# Antibody Fv variants against ribosomal protein uL18

We start with an antibody Fv that sits across strands and loops of bacterial uL18, a protein of the large ribosomal subunit, with VH making most of the contact. Every structure and outcome here is a computed prediction, untested by experiment.

Target: MIKRTDRKEGRSKRHRRVRVNVSGTSERPRLAVYRSLNHLYAQVIDDGASKTVAAASTVELKAKGNGMSEAAQVGKQIAAKAKAAGVNRVVFDRGGFLYHGRIKALADAAREAGLEF

Starting design: VH: EVQLVQSGAEVKKPGSSVKVSCKASGYTFTGYGIHWVRQAPGQGLEWIGEIAANIGFTKYNQKFKDRATLTVDKSTSTAYMELSSLRSEDTAVYYCARLDDDNDDGTIAVWGQGTLVTVSS VL: DIQMTQSPSSVSASVGDRVTITCKASQSISDDLAWYQQKPGKSPKLLIYKVGNLASGVPSRFSDSGSGTDFTLTISSLQPEDFATYFCQQYYSDPITFGGGTKVEIK

Here is the predicted structure of the unmutated complex.
Amino acid sequence: MIKRTDRKEGRSKRHRRVRVNVSGTSERPRLAVYRSLNHLYAQVIDDGASKTVAAASTVELKAKGNGMSEAAQVGKQIAAKAKAAGVNRVVFDRGGFLYHGRIKALADAAREAGLEF
Amino acid sequence: EVQLVQSGAEVKKPGSSVKVSCKASGYTFTGYGIHWVRQAPGQGLEWIGEIAANIGFTKYNQKFKDRATLTVDKSTSTAYMELSSLRSEDTAVYYCARLDDDNDDGTIAVWGQGTLVTVSS
Amino acid sequence: DIQMTQSPSSVSASVGDRVTITCKASQSISDDLAWYQQKPGKSPKLLIYKVGNLASGVPSRFSDSGSGTDFTLTISSLQPEDFATYFCQQYYSDPITFGGGTKVEIK
Repeated sequence: MIKRTDRKEGRSKRHRRVRVNVSGTSERPRLAVYRSLNHLYAQVIDDGASKTVAAASTVELKAKGNGMSEAAQVGKQIAAKAKAAGVNRVVFDRGGFLYHGRIKALADAAREAGLEF
Repeated sequence: EVQLVQSGAEVKKPGSSVKVSCKASGYTFTGYGIHWVRQAPGQGLEWIGEIAANIGFTKYNQKFKDRATLTVDKSTSTAYMELSSLRSEDTAVYYCARLDDDNDDGTIAVWGQGTLVTVSS
Repeated sequence: DIQMTQSPSSVSASVGDRVTITCKASQSISDDLAWYQQKPGKSPKLLIYKVGNLASGVPSRFSDSGSGTDFTLTISSLQPEDFATYFCQQYYSDPITFGGGTKVEIK
């Protein structure tokens, strides 16, 4: 029979960082991530210019799943697109999401692909 | 504690619009998207769409895309769902909802209390 | 759209019974399935997600199985608080869709 997972105890004991409003500039844009029910989205945003510099998602990849491997592929893709647009350094906006799971996998892959944050 | 508190019940005439509010508390609002789901009396659940609170990205069920508008107000941690050109078949309880914290599998676990919208002919 | 077909639409059962509810997807959804419990006048409550992962606080008498297109929810020994309507939901593909529900009633 399938195992049970009790994720609530882990979350209730973790110190949750209250996110300060993260803002990006043309020199260091904001890498924002959004986790939907079935997809993962990443954007590199120049908040000063109200401009999206680059975007990647599991929809764009035509992914068959939305797991850790797919998150890493989004991370690789957003880093490649950002660098092609001349962006090497970002401020990471994980929102209220913990640095864990798909969010961590995306961020790790983006760093491995050379995006600094 | 994480809460989604919705605006009160509404009675509307056919052809009008309704705007339901969903005020979030107990978590960082911009860190999660808000989903909207409705349930007609005695019926199943129907997904309307979602909005990413941090970037304003929206997705709509194609059935609703011409009539539904999802918005957020970051300063008040409130999401809104507006449905226009109301018909009697839009009579339903409308829910806002958020994904579970730390759930990598993308399941909806936090629900508002629901808002009954009655469209009377 | 991926249609989710639940059966039966209702079941009449006694406390202590084993109840099995099935959910069939019109195409493969892998294991991207969730089960919800809903009592009259209340919001849905998540029970199980991604086949086999019980949500926090859900009793172990609830279990599910399946992959691809055919899924089951099992309540091993029905309790008084389990009389409710149960929905499956796929989150493999947009639009997110739900089954029509199975009402579990007291016999």

Numbering runs sequentially along each chain. Binder residues carry the label VH or VL, and unlabelled residues are the target's.

CDR-H1 lies against Gly96 and Phe97, while CDR-H2 covers Tyr34, Tyr41 and Gln43. CDR-H3 reaches the basic Arg35 and Arg102, and side chains from both VH and VL surround Leu37. This is our first working design, and each variant is compared with the working design of the moment.

## VH p.Tyr32Gln + p.Gly33Phe

In CDR-H1, VH Tyr32 rests on Gly96 and Phe97, and VH Gly33 grazes Tyr34. With glutamine and phenylalanine in their places, predicted binding is weaker. The complex cannot be modelled with confidence, so lost aromatic packing and crowding near Tyr34 are only possibilities.

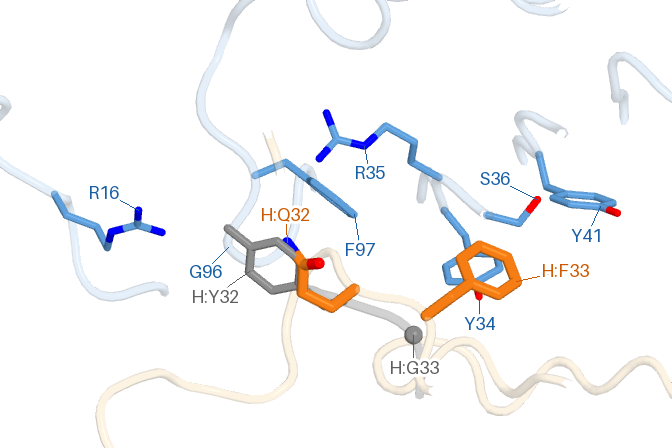
VH p.Tyr32Gln + p.Gly33Phe laid onto the earlier pose, with old side chains gray, new ones orange, and target residues including Tyr34, Gly96 and Phe97 blue. Each close-up shows one of several predicted models, with close polar atoms joined by dashes; some don't hold up in repeat predictions, and the text doesn't count them.

## VL p.Tyr92Lys

Over in CDR-L3, VL Tyr92 only brushes Asn38 and Lys64. Swapping it for lysine gives a better predicted binder, and we keep it. The lysine is just as peripheral, so its contacts don't explain the gain, although VH Asn103 gains a backbone hydrogen bond to Arg35.

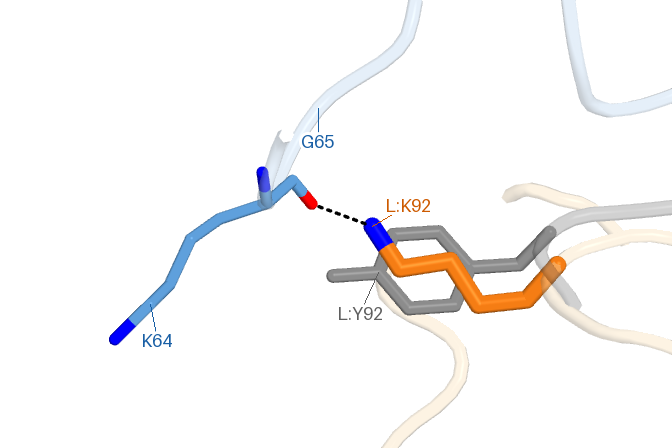
VL p.Tyr92Lys beside Lys64 and Gly65.

## VH p.Leu99Gln + p.Asp105Glu

Both swaps fall in CDR-H3, where VH Leu99 leans on Leu37 and VH Asp105 has no stable partner. The modelled interface improves, and both go forward.

VH Gln99 spans Tyr34, Ser36 and Leu37, while VH Glu105 just reaches Arg35 and Arg102. The pose shifts: VH Thr30 hydrogen-bonds to Asn21, VH Gly31 pairs backbones with Gly96, and VH Ile55 meets Ala32, though VH Asn103 loses its bond. The gain may come from this reseating, which we cannot assign to either swap.

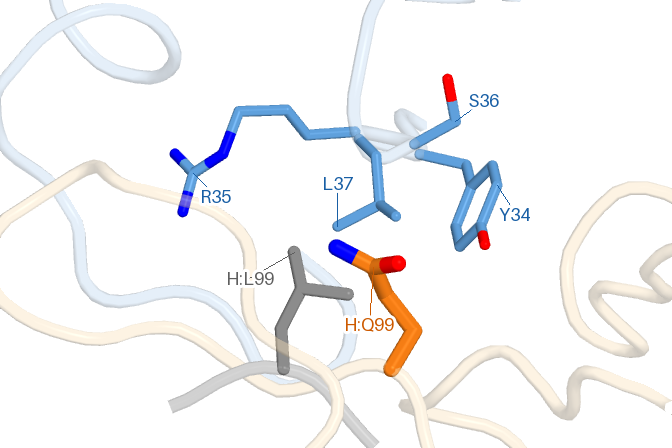
VH p.Leu99Gln with Tyr34, Arg35, Ser36 and Leu37.

## VH p.Asn54Tyr + p.Gln99Ser

VH Asn54, in CDR-H2, hydrogen-bonds to Arg30 through its backbone and to the Val33 backbone through its side chain. It becomes tyrosine, while VH Gln99, lying along Tyr34, Ser36 and Leu37, becomes serine. Predicted affinity decreases sharply, and no reliable pose emerges. A ring may not fit where the small amide sat, but the serine could also contribute.

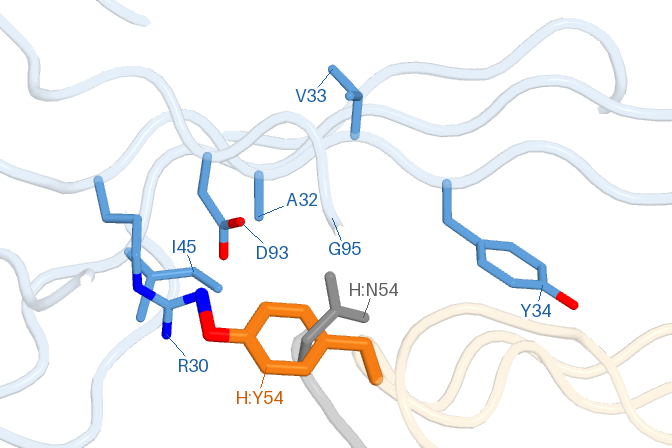
VH p.Asn54Tyr near Arg30, Val33 and Tyr34.

## VH p.Asn54Thr + p.Asp101Glu

Now threonine replaces VH Asn54 beside Arg30 and Val33. Glutamate replaces VH Asp101, which salt-bridges Arg35 and contacts Phe97 from CDR-H3. This design is a poorer predicted binder.

VH Thr54 keeps the Arg30 bond but loses Val33, and VH Glu101 only skims Arg14, Arg35 and Leu98. Other contacts rearrange, with VH Gln99 leaving Ser36 and Leu37 for Phe97. The lost polar contacts plausibly matter, though the swaps' effects are entangled.

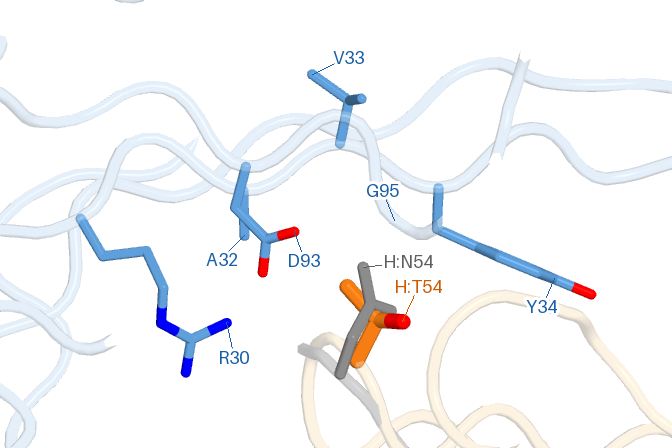
VH p.Asn54Thr with Arg30, Ala32 and Val33.

## VH p.Gln99Asn + p.Asn103Asp

Here VH Gln99, against Tyr34, Ser36 and Leu37, shortens to asparagine, and VH Asn103, grazing His100, becomes aspartate. Predicted binding is much weaker. VH Asn99 makes only glancing contacts, and VH Asp103 no steady ones. VH Thr107 settles on Leu37, but VH His35 leaves it and VH Asp104 leaves Gly101, suggesting that the pair unsettles its neighbours.

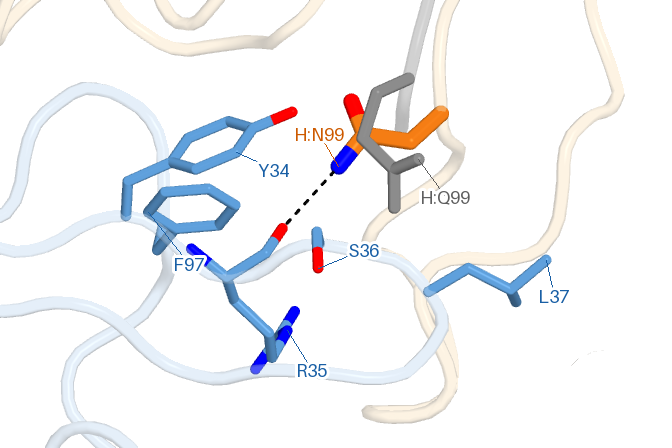
VH p.Gln99Asn among Tyr34, Arg35, Leu37 and Phe97.

## VH p.Asn103Gln + p.Thr107Tyr

These CDR-H3 positions are lightly engaged, VH Asn103 with His100 and VH Thr107 with Leu37. Enlarging them to glutamine and tyrosine is expected to reduce affinity greatly. With no trustworthy pose to inspect, crowding is only a guess.

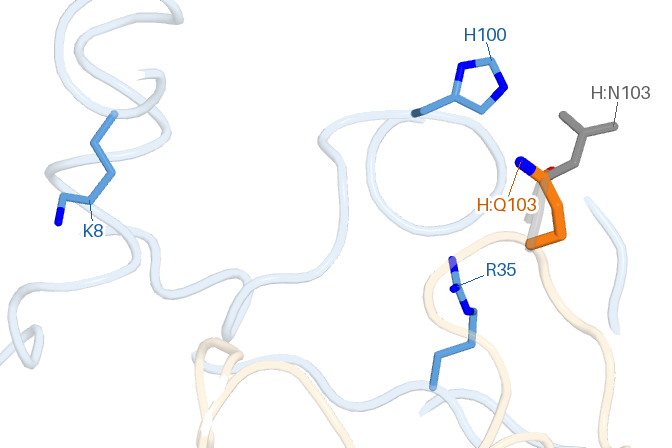
VH p.Asn103Gln near Lys8, Arg35 and His100.

## VH p.Thr107Trp

This design changes only VH Thr107, at the edge of Leu37, to tryptophan. It is a far poorer predicted binder, and its placement is uncertain. Alongside the tyrosine design, this suggests there is little room for a large ring here.

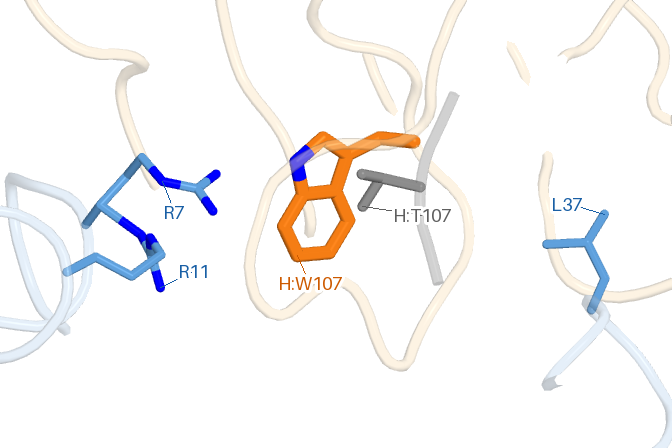
VH p.Thr107Trp with Arg7, Arg11 and Leu37.

## VH p.Asp104Tyr

VH Asp104 salt-bridges Arg35 and Arg102, nestles against Gly101, and shares backbone hydrogen bonds with Arg102. When it becomes tyrosine, predicted affinity decreases steeply, and no dependable pose remains. A bulky neutral ring probably cannot replace a compact negative charge between arginines.

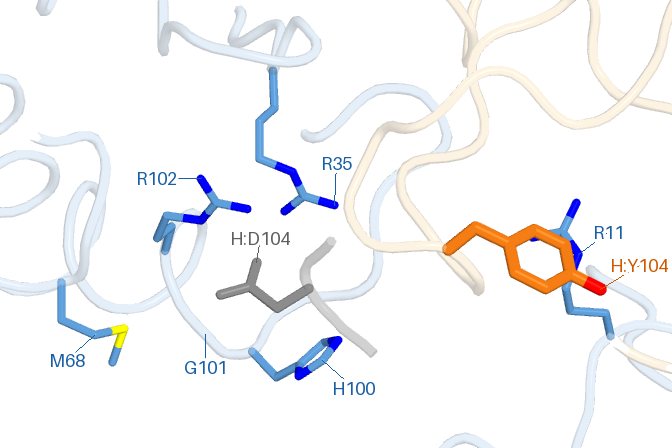
VH p.Asp104Tyr laid onto the earlier pose, by Arg35, Gly101 and Arg102.

## VH p.Gly56Asn

Back in CDR-H2, VH Gly56 has no lasting target contact. Asparagine here is expected to enhance affinity, and it joins the working design. Its backbone hydrogen-bonds to Gln43 and its side chain to Thr52, which may secure the loop.

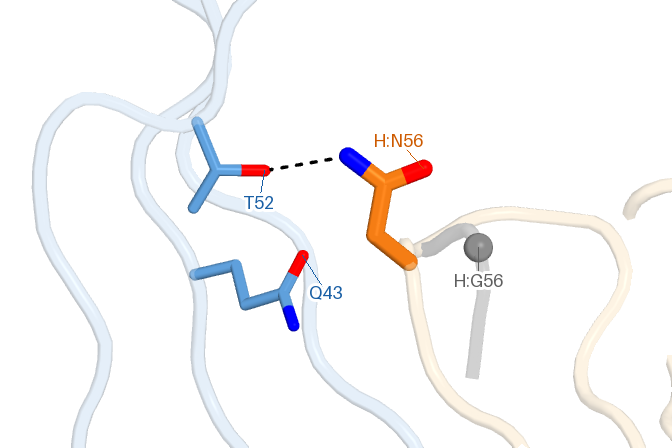
VH p.Gly56Asn beside Gln43 and Thr52.

## VH p.Asp101Glu + p.Gly106Val

VH Asp101, touching Arg35 and Phe97, again becomes glutamate, this time with valine replacing VH Gly106, which brushes Leu37. Predicted binding is stronger, and we keep both.

VH Glu101 gives up the salt bridge but lies against Leu98, hydrogen-bonding to its backbone and to His100. VH Val106 covers Arg35, Ser36 and Leu37. Nearby, VH Gln99 trades its Ser36 and Leu37 contacts for a hydrogen bond to Tyr34, and VH Glu105 salt-bridges Arg102. Valine may fill space that glycine left empty, but neither swap is tested alone.

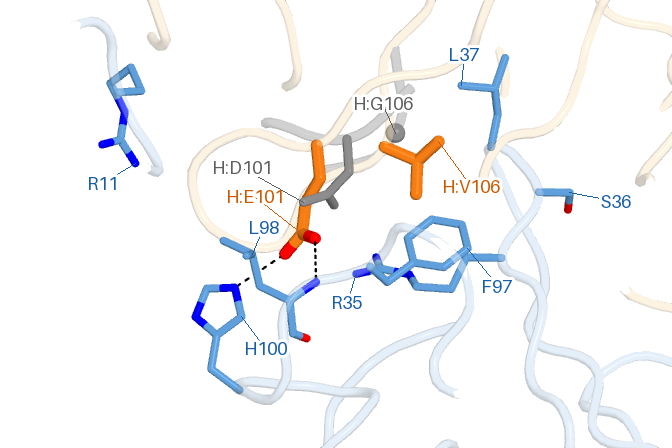
VH p.Asp101Glu + p.Gly106Val with Arg35, Leu37, Leu98 and His100.

## VH p.Asn56Pro

VH Asn56, now holding Gln43 through its backbone, becomes proline. Predicted affinity is about the same, so asparagine stays. Proline has no backbone NH to donate, but its ring rests on Gln43, perhaps compensating for the lost bond.

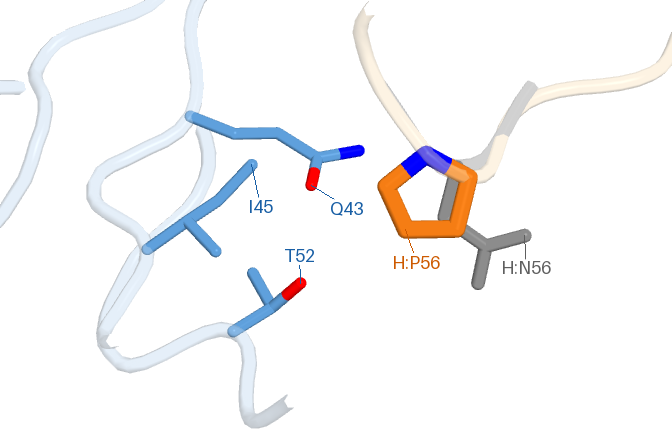
VH p.Asn56Pro near Gln43, Ile45 and Thr52.

## VL p.Ile96Leu

VL Ile96 presses on Leu37 from CDR-L3. Swapping in its isomer leucine leaves predicted binding essentially unchanged, and we retain isoleucine. VL Leu96 and VH His35 ease away from Leu37 while VH Gln99 moves in, so the packing appears to redistribute.

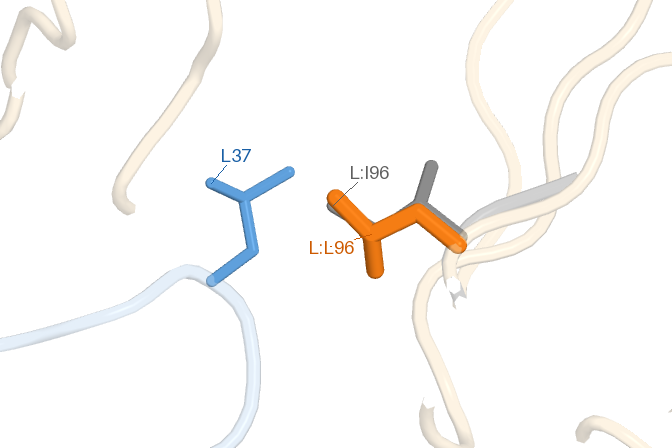
VL p.Ile96Leu next to Leu37.

## VH p.Ile51Leu + p.Asp102Gly

VH Ile51 grazes Tyr34, and VH Asp102 salt-bridges Arg11. With leucine and glycine there, we get a comparable predicted binder, and the working design stands. Neither new residue holds the target, and VH Asn56 loses its Gln43 bond. A new salt bridge from VH Glu101 to Arg35 may offset these losses.

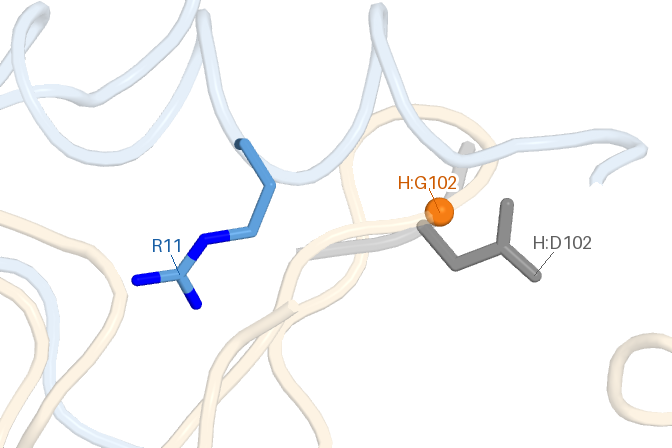
VH p.Asp102Gly beside Arg11.

## VH p.Gln99Asn

VH Gln99 now lies against Tyr34 and hydrogen-bonds to it and to the Arg35 backbone. Asparagine, this time alone, makes little difference to predicted affinity and is not kept. Both bonds survive, and VH Glu50 takes up packing on Tyr34, which probably explains the tolerance in this background.

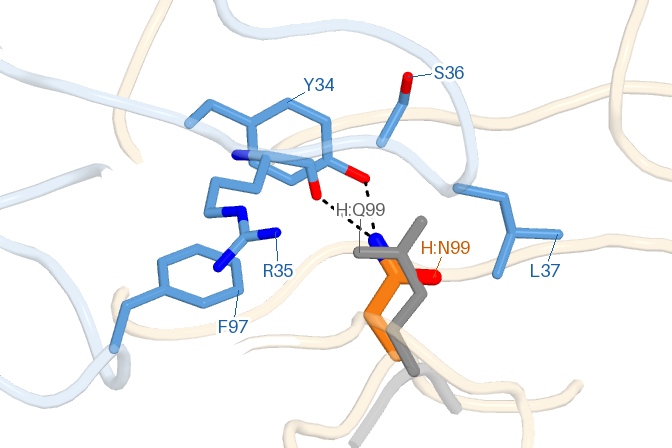
VH p.Gln99Asn with Tyr34, Arg35 and Ser36.

## VH p.Gln99Glu

The same VH Gln99, bonded to Tyr34 and Arg35, becomes glutamate. The modelled interface holds level, and glutamine remains. VH Glu99 loses the Arg35 backbone bond but keeps its packing and bond with Tyr34, which may be the more important partner.

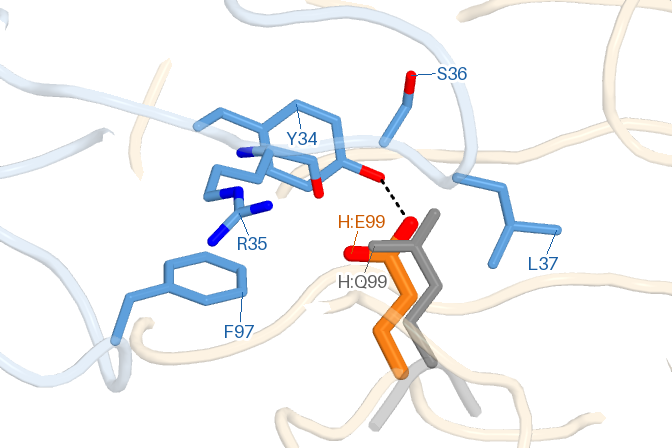
VH p.Gln99Glu among Tyr34, Arg35 and Phe97.

## VH p.Asn103Asp + p.Val106Leu

VH Asn103, currently without a steady partner, becomes aspartate, and VH Val106, covering Arg35, Ser36 and Leu37, becomes leucine. The modelled interface deteriorates, and neither swap is kept.

VH Asp103 only skims Lys3 and His100, while VH Leu106 exchanges Leu37 for Phe97. VL Tyr91 and VL Lys92 lose backbone bonds to Asn38, although VH Lys59 gains a bond there. A looser hold on that target loop may be responsible, with either swap contributing.

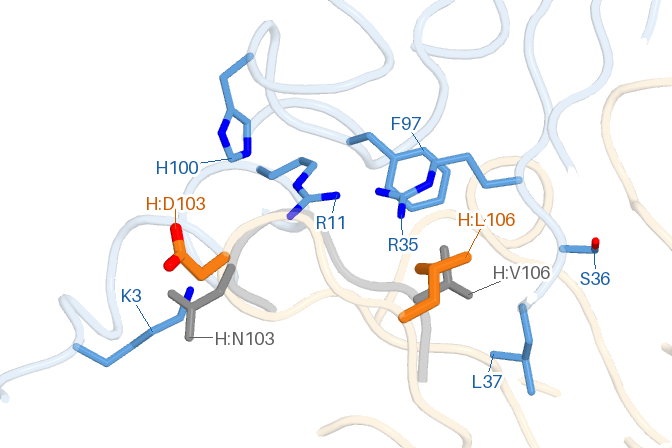
VH p.Asn103Asp + p.Val106Leu with Lys3, Leu37, Phe97 and His100.

## What uL18 wants from a binder

The best design in the series carries VH p.Gly56Asn + p.Leu99Gln + p.Asp101Glu + p.Asp105Glu + p.Gly106Val and VL p.Tyr92Lys. It is a far better predicted binder than the start, with a confidently modelled interface.

Its sequence: VH: EVQLVQSGAEVKKPGSSVKVSCKASGYTFTGYGIHWVRQAPGQGLEWIGEIAANINFTKYNQKFKDRATLTVDKSTSTAYMELSSLRSEDTAVYYCARQDEDNDEVTIAVWGQGTLVTVSS VL: DIQMTQSPSSVSASVGDRVTITCKASQSISDDLAWYQQKPGKSPKLLIYKVGNLASGVPSRFSDSGSGTDFTLTISSLQPEDFATYFCQQYKSDPITFGGGTKVEIK

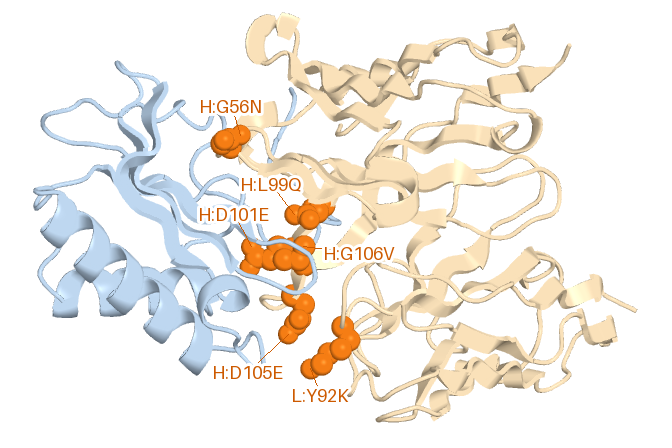
The whole final complex, with the target pale blue, the binder pale orange, and side chains that differ from the start as orange spheres.

The predictions favor an acidic CDR-H3 facing Arg35 and Arg102. VH Asp104 is the clearest case, with VH Glu105 beside it and VH Glu101 reaching Leu98 and His100. Placement seems to matter more than net charge: both designs adding VH Asp103 fare worse, while one lacking VH Asp102 holds level.

Around Leu37 they favor snug, largely nonpolar packing from VH His35, VH Val106, VH Ile108, VL Tyr91 and VL Ile96, with CDR-L3 hydrogen-bonding to Asn38. Along the strands, they favor VH Asn54 bonding to Val33, hydrophobic cover from VH Ile55 and VH Phe57, and a polar partner for Tyr34 at VH position 99. In the best background, glutamine, asparagine and glutamate all serve there, and VH position 56 accepts asparagine or proline.

The predictions disfavor large rings at VH positions 104 and 107, and possibly at VH positions 33 and 54, where the evidence comes only from paired swaps.